# Fitting a nanobody to an ArsR-type helix-turn-helix protein

A surface that sets charged side chains beside nonpolar ones poses a double problem: a binder must cover the hydrocarbon while leaving the charges either solvated or paired. The site on this target, a bacterial HTH arsR-type domain-containing protein, is such a surface, largely helical, with aspartates and arginines next to leucines and alanines.

Target sequence: MRAFDVLGDPVRRRILELLAEGERTSGAVTEVITAEFGISQPAVSQHLRVLRDTGFATVRAEGTRRLYAVDAAPLREVDAWLDRFRTR

Starting nanobody (VHH): QVQLQESGGGLVQAGGSLRLSCAASGRTNSRYAFGWFRQAPGKEREFVATIDWDGGNTYYTDSVKGRFTISRDNAKNTVYLQMNSLKPDDTAVYYCAAKFRFLTSISNERGYIYWGQGTQVTVSS

Predicted structure:
Amino acid sequence: MRAFDVLGDPVRRRILELLAEGERTSGAVTEVITAEFGISQPAVSQHLRVLRDTGFATVRAEGTRRLYAVDAAPLREVDAWLDRFRTR
Amino acid sequence: QVQLQESGGGLVQAGGSLRLSCAASGRTNSRYAFGWFRQAPGKEREFVATIDWDGGNTYYTDSVKGRFTISRDNAKNTVYLQMNSLKPDDTAVYYCAAKFRFLTSISNERGYIYWGQGTQVTVSS
């Protein structure tokens, strides 16, 4: 899935903004997203799966917790595209 | 996008100084911040210092505060790390890296989207 297809979803953009502030558990992400968007917990979980599968987020186990973090690698595609619109 | 190339590493005696350079080629702009990371043998890569491309804010890990200075030269598209009062514990491969400024965590290496190849710094006692 191309970076712009992933970022076209406002829920996924908001999740990435939260993760840009630091690592978060899936529960912490879910709490914010369900409150702000009114979507179900399974829907948030599916967004997290898309982010992980497309390389925008990594997950690590810490005991019984899953910690999500942003991975900037797919943002290279966005950065290259934005370069087309800069004078310098 | 930018490409990054480090230079200036080498062997230096404790108490000495080195200046590392990171040449940025490609399209530099204000949405980037640039930083230095280092990796000592047998250790995880760690944050050293970062500077916003527009030259405003600098940040340092505690162990280098007062000894290292990050700076930049916009005309040369180059970021520098001036390392003074070097200690054997500063021995590492030093990497230049770039991230988007909107990623507020400066010490998380996963937020850095462009990396150089690294330059070795060895501080002998």

All structures here are predicted, and each effect comes from comparing modelled interfaces, with nothing measured. Numbering runs sequentially along each chain and follows no antibody scheme.

In the starting model, the nanobody's CDR1 faces target D79, D83 and R86, while CDR3 stretches from target D79 across L75 and V70 to A20. Each variant is built on the template, meaning the best design so far, and compared with it.

## R27Y

R27, in CDR1, rests against target D83. With tyrosine in its place, computed binding goes down, and the nanobody can no longer be placed reliably. Losing a positive charge near the aspartate may be the cost.

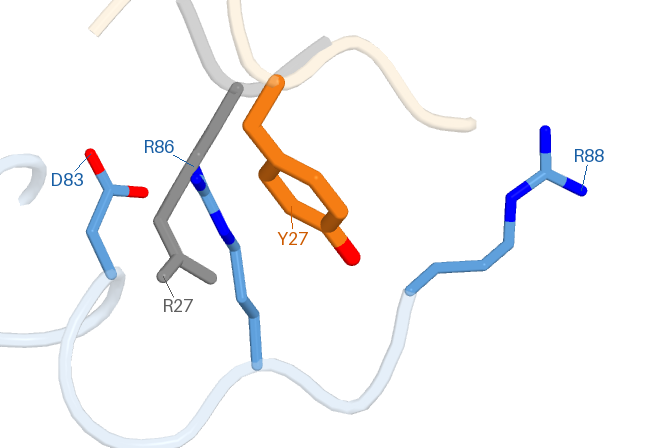
R27Y beside target D83, R86 and R88, with the old side chain gray, the new one orange and target residues blue. Here and below, any dashes link polar atoms that lie close in one sampled model; the text follows the consensus of the predictions, so the two can differ.

## L103V and Y112R

Both substitutions fall in CDR3, where L103 touches target A20 and V70 and Y112 has no consistent partner. Computed binding drops, leaving no trustworthy model of the complex. Valine may be too short to reach the nonpolar surface, or the new arginine may disturb the loop; the pair cannot tell us which.

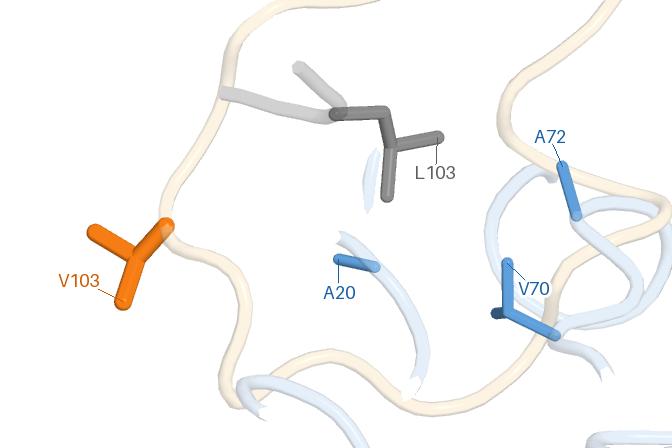
L103V near target A20, V70 and A72, with the variant superimposed on the template.

## R110H and Y114K

In CDR3, R110 forms a salt bridge with target D71, touches T58 and shares a main-chain hydrogen bond with A72. The binder's Y114 lies against target R76 and D79, hydrogen bonding to the latter. Replacing both lowers computed binding and leaves the docking uncertain. Histidine is shorter than arginine and mostly neutral, and lysine would put a positive charge near target R76, so either could contribute.

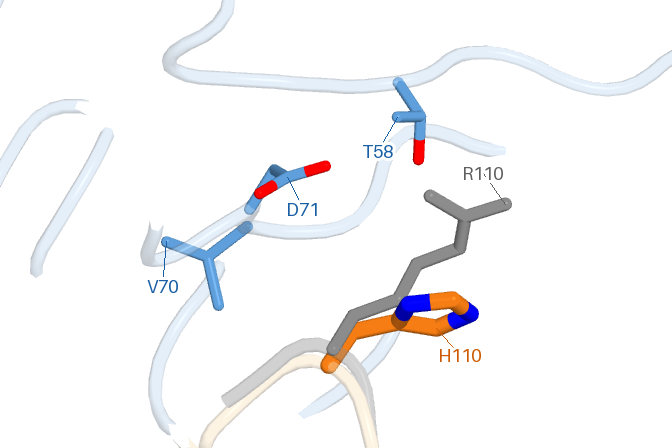
R110H overlaid on the template's pose, with target T58, V70 and D71.

## Y114P

Here Y114 alone changes, giving up the ring and hydroxyl it presents to target R76 and D79. Computed binding falls, and no dependable arrangement emerges. Like lysine, proline lacks the aromatic face, which may be the shared problem, though it also constrains the backbone.

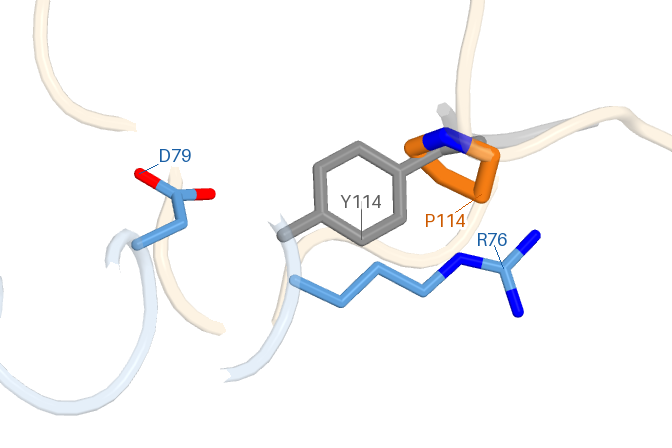
Y114P and target R76 and D79, with the variant aligned to the template.

## L103F and G111L

L103 contacts target A20 and V70, while G111, further along CDR3, only grazes target A72. With both enlarged, computed binding goes up, and this variant becomes the template.

F103 now meets target A20, A72 and L75, and L111 takes over the contact with target V70. The binder's T104 loses its hydrogen bond to the backbone of target A20. Fuller coverage of the nonpolar surface probably outweighs that loss, but neither substitution can be credited alone.

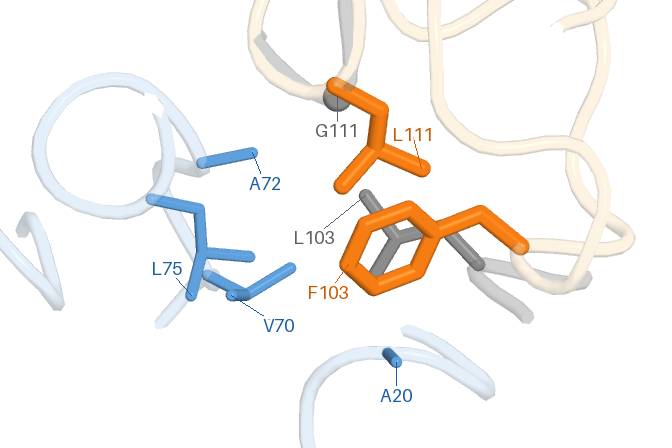
L103F and G111L among target A20, V70, A72 and L75.

## Y32G and I113E

Y32 in CDR1 touches and hydrogen bonds to target D79. I113 in CDR3 sits against target A72 and R76, its backbone hydrogen bonding to that arginine. Computed binding goes down sharply, and the model settles on no clear placement. Glycine removes a partner for the aspartate, while glutamate puts charge into a largely nonpolar contact; both are plausible causes.

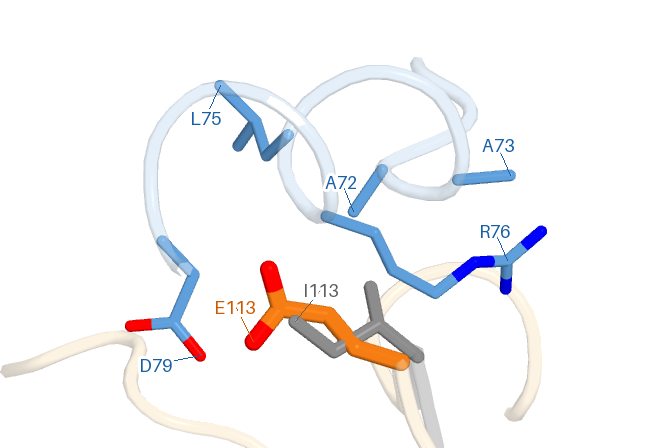
I113E superimposed on the template's pose, with target A72, A73, L75, R76 and D79.

## F103N

Asparagine replaces the ring that covers target A20, A72 and L75. The result is lower computed binding, with a pose too uncertain to interpret. A small polar amide is presumably a poor match for these aliphatic side chains, which offer it no hydrogen bonds.

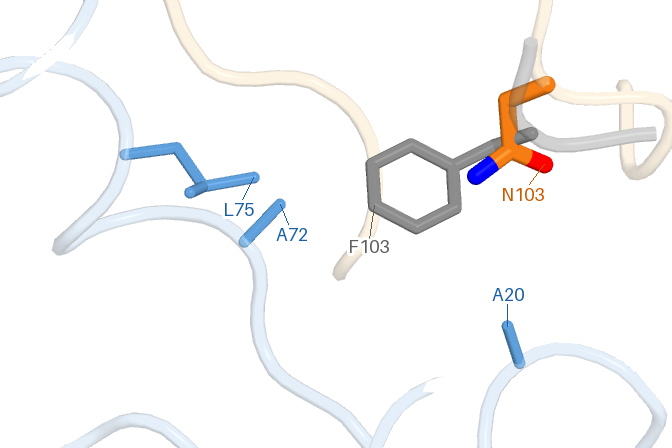
F103N beside target A20, A72 and L75.

## S105V

S105 in CDR3 makes no persistent contact with the target. Valine here raises computed binding and is carried forward.

V105 touches target E21, and the surrounding contacts rearrange. The binder's N108 gains a hydrogen bond to the backbone of target A20, while its R110 picks up target A69, leaving T58 and giving up the salt bridge to D71. The branched side chain may help by reshaping the loop as much as by its own contact.

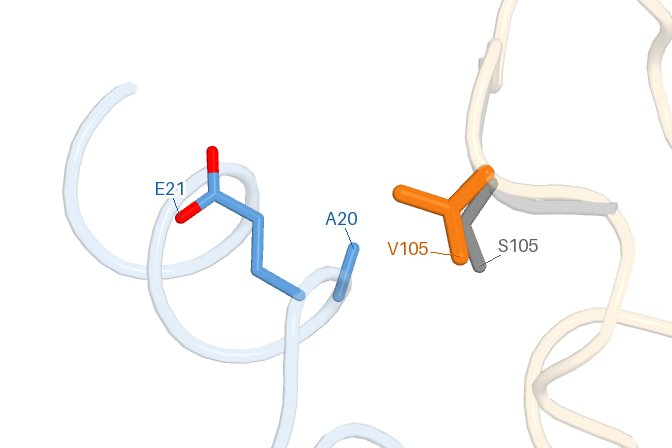
S105V near target A20 and E21, with the earlier binder aligned to the new pose.

## F100Y

F100 in CDR3 lies against target L75 and D79, and tyrosine adds only a hydroxyl. Computed binding plunges, and the complex loses any well-defined geometry. The likely reading is that this spot has little room for a longer side chain, or no way to satisfy a buried hydroxyl.

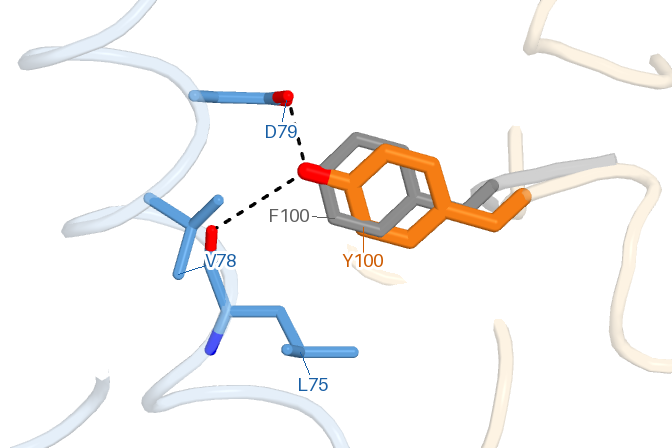
F100Y with target L75, V78 and D79.

## L111Y

In the template, L111 spans target A20 and V70. Changing it to tyrosine brings computed binding down.

Y111 looks well engaged, hydrogen bonding to the backbone of target L19 and V70 and touching both, along with A20 and A69. The binder's R27, F103 and T104 also gain contacts. However, its Q1 and N108 lose hydrogen bonds to the target backbone, and its R31 leaves target L82. The larger ring may shift the whole nanobody, but the contacts alone do not explain the decline.

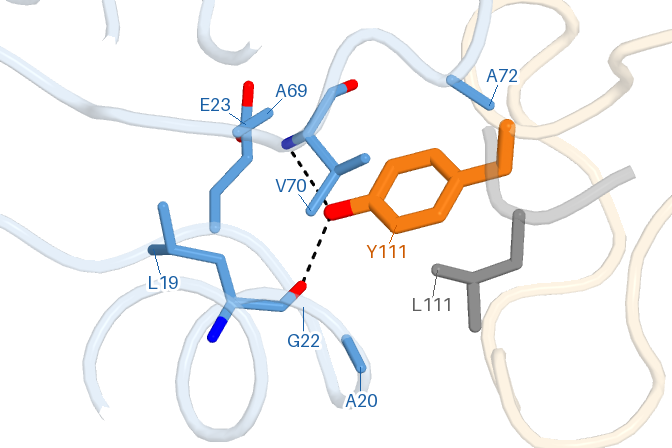
L111Y amid target L19, A20, A69, V70 and their neighbors.

## F100L

Leucine now replaces the phenylalanine facing target L75 and D79. Computed binding rises, and L100 joins the template.

The leucine keeps both partners. Elsewhere F103 reaches target L16 and I113 reaches target L75, although the binder's Q1 loses its hydrogen bond to the backbone of target R76. A smaller nonpolar residue probably lets the loop settle closer, which would also fit the result with tyrosine.

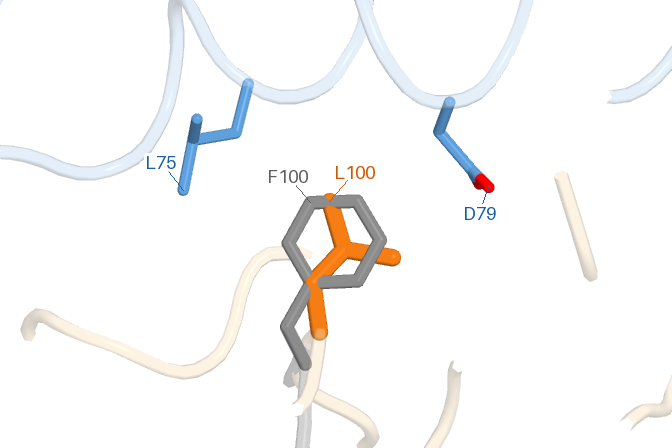
F100L against target L75 and D79.

## L100S

Serine shortens the side chain facing target L75 and D79 further and makes it polar. The fall in computed binding is large. S100 only brushes target L75, and the binder's Q1 no longer rests on target D79 and A80, though F103 gains target V70. Position 100 appears to need enough hydrocarbon to fill the space, and leucine is the best fit of those tried.

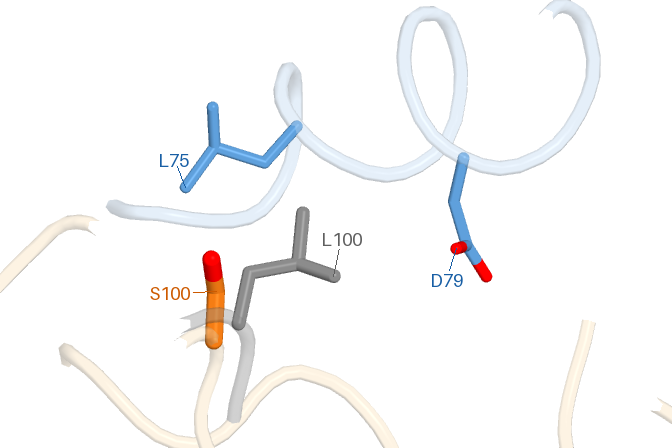
L100S beside target L75 and D79.

## R31Y

R31 in CDR1 forms salt bridges with target D79 and D83 and leans on L82. Computed binding declines with tyrosine. The ring contacts target R86 instead, and the binder's Q1 loses its packing against target D79. An aromatic contact seems a poor exchange for pairing with the helix's acidic face.

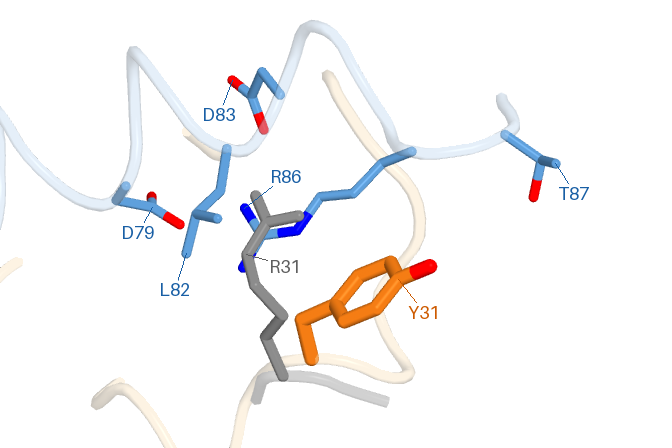
R31Y with target D79, L82, D83, R86 and T87.

## R101L and F102L

In CDR3, R101 has no stable target contact, and F102 only skims target L7 and R13. When both become leucine, computed binding goes down. L101 remains unengaged and L102 meets target L75, while I113 loses that same partner and the binder's Q1 no longer rests on target D79. This pair alone cannot show which substitution is responsible.

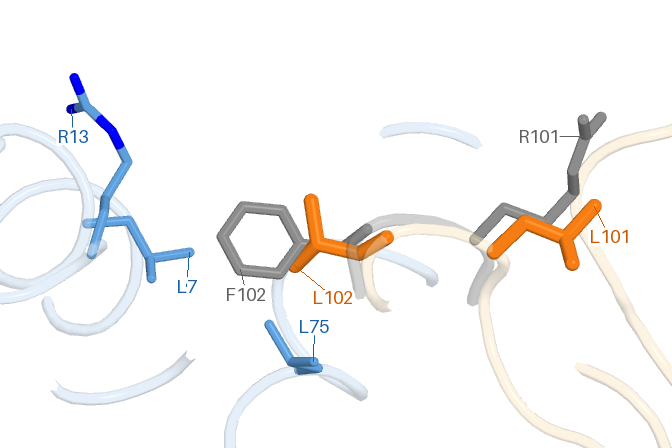
R101L and F102L, with target L7, R13 and L75.

## F102L and S107N

F102, with its glancing approach to target L7 and R13, again becomes leucine, this time alongside a change at S107, a CDR3 residue without a regular partner. Computed binding holds about level, so the template stays. L102 contacts target L75, and N107 finds no lasting contact. Both changes may be tolerated, or their effects may cancel.

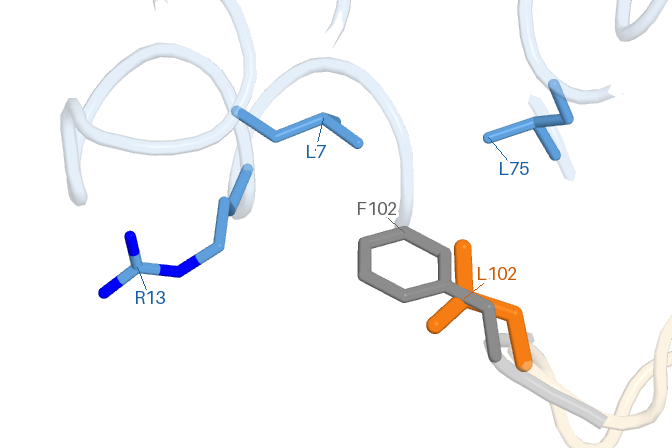
F102L near target L7, R13 and L75.

## R31I and F103W

R31 pairs with target D79 and D83 and touches L82, while F103 now covers target L16, E17, A20 and L75. Together the substitutions send computed binding steeply down, with no credible docking. Isoleucine cannot form the salt bridges, and tryptophan may be too bulky for its patch. R31Y makes the lost charge a reasonable suspect, but the tryptophan's share is unknown.

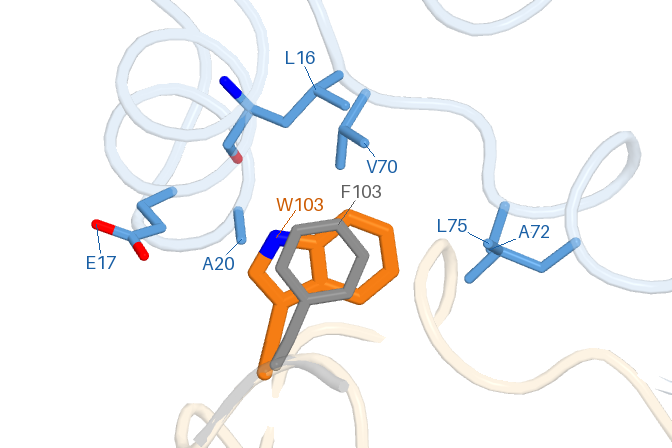
F103W among target L16, E17, A20, V70, A72 and L75.

## F102L

On its own, this substitution removes the ring that lightly contacts target L7 and R13. Computed binding is essentially unchanged, and the template keeps F102. L102 again reaches target L75, to no evident advantage. By inference, the earlier decline with R101L and F102L owes more to losing R101, perhaps through loop shape or overall charge, since that arginine has no steady partner on the target.

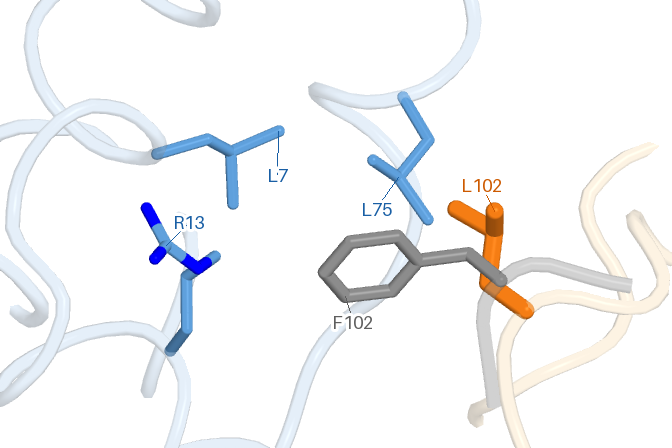
F102L shown with target L7, R13 and L75.

## The design with F100L, L103F, S105V and G111L

The best design overall is the template established by F100L, which also carries L103F, S105V and G111L. Its computed binding is far above that of the starting nanobody, and its interface is predicted with moderate confidence.

Final sequence: QVQLQESGGGLVQAGGSLRLSCAASGRTNSRYAFGWFRQAPGKEREFVATIDWDGGNTYYTDSVKGRFTISRDNAKNTVYLQMNSLKPDDTAVYYCAAKLRFFTVISNERLYIYWGQGTQVTVSS

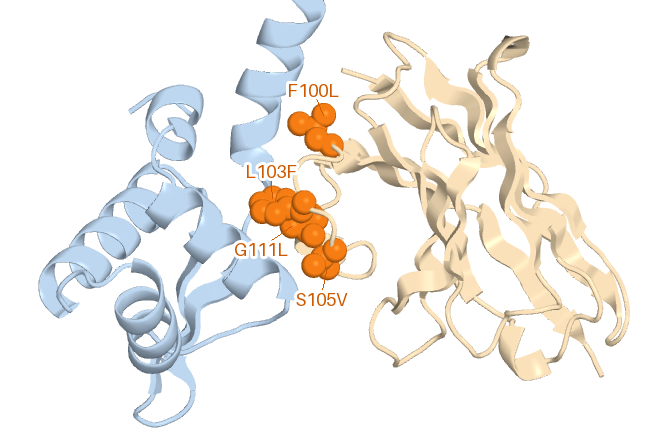
The whole final complex, with the target pale blue, the binder pale orange and side chains that differ from the start as orange spheres.

## What this target wants from a binder

The predictions favor a nonpolar CDR3 face fitted to target L16, A20, V70 and L75. In the final model this means leucine at binder position 100, phenylalanine at 103, valine at 105 (now against target A20), leucine at 111 and the original isoleucine at 113. F103 and L111 arrived together, so their separate contributions to that gain are unresolved. Around this patch, the binder's N108 and R110 hydrogen bond to the target backbone at A20 and A72.

On the acidic helix, the predictions favor keeping arginine at binder position 31, paired with target D79 and D83, and tyrosines at 32 and 114, hydrogen bonded to target D79. The binder's R27 and probably R101 are also worth retaining. The evidence for its Y32, R110 and I113 is less direct, because each was changed only in a pair.

The models disfavor small polar residues at binder positions 100 and 103, tyrosine at 100 or 111, proline at 114 and loss of the CDR1 arginines. Position 102 accepts either phenylalanine or leucine. New contacts alone do not ensure stronger predicted binding, which seems to depend on nonpolar side chains of suitable size while the target's aspartates keep their partners.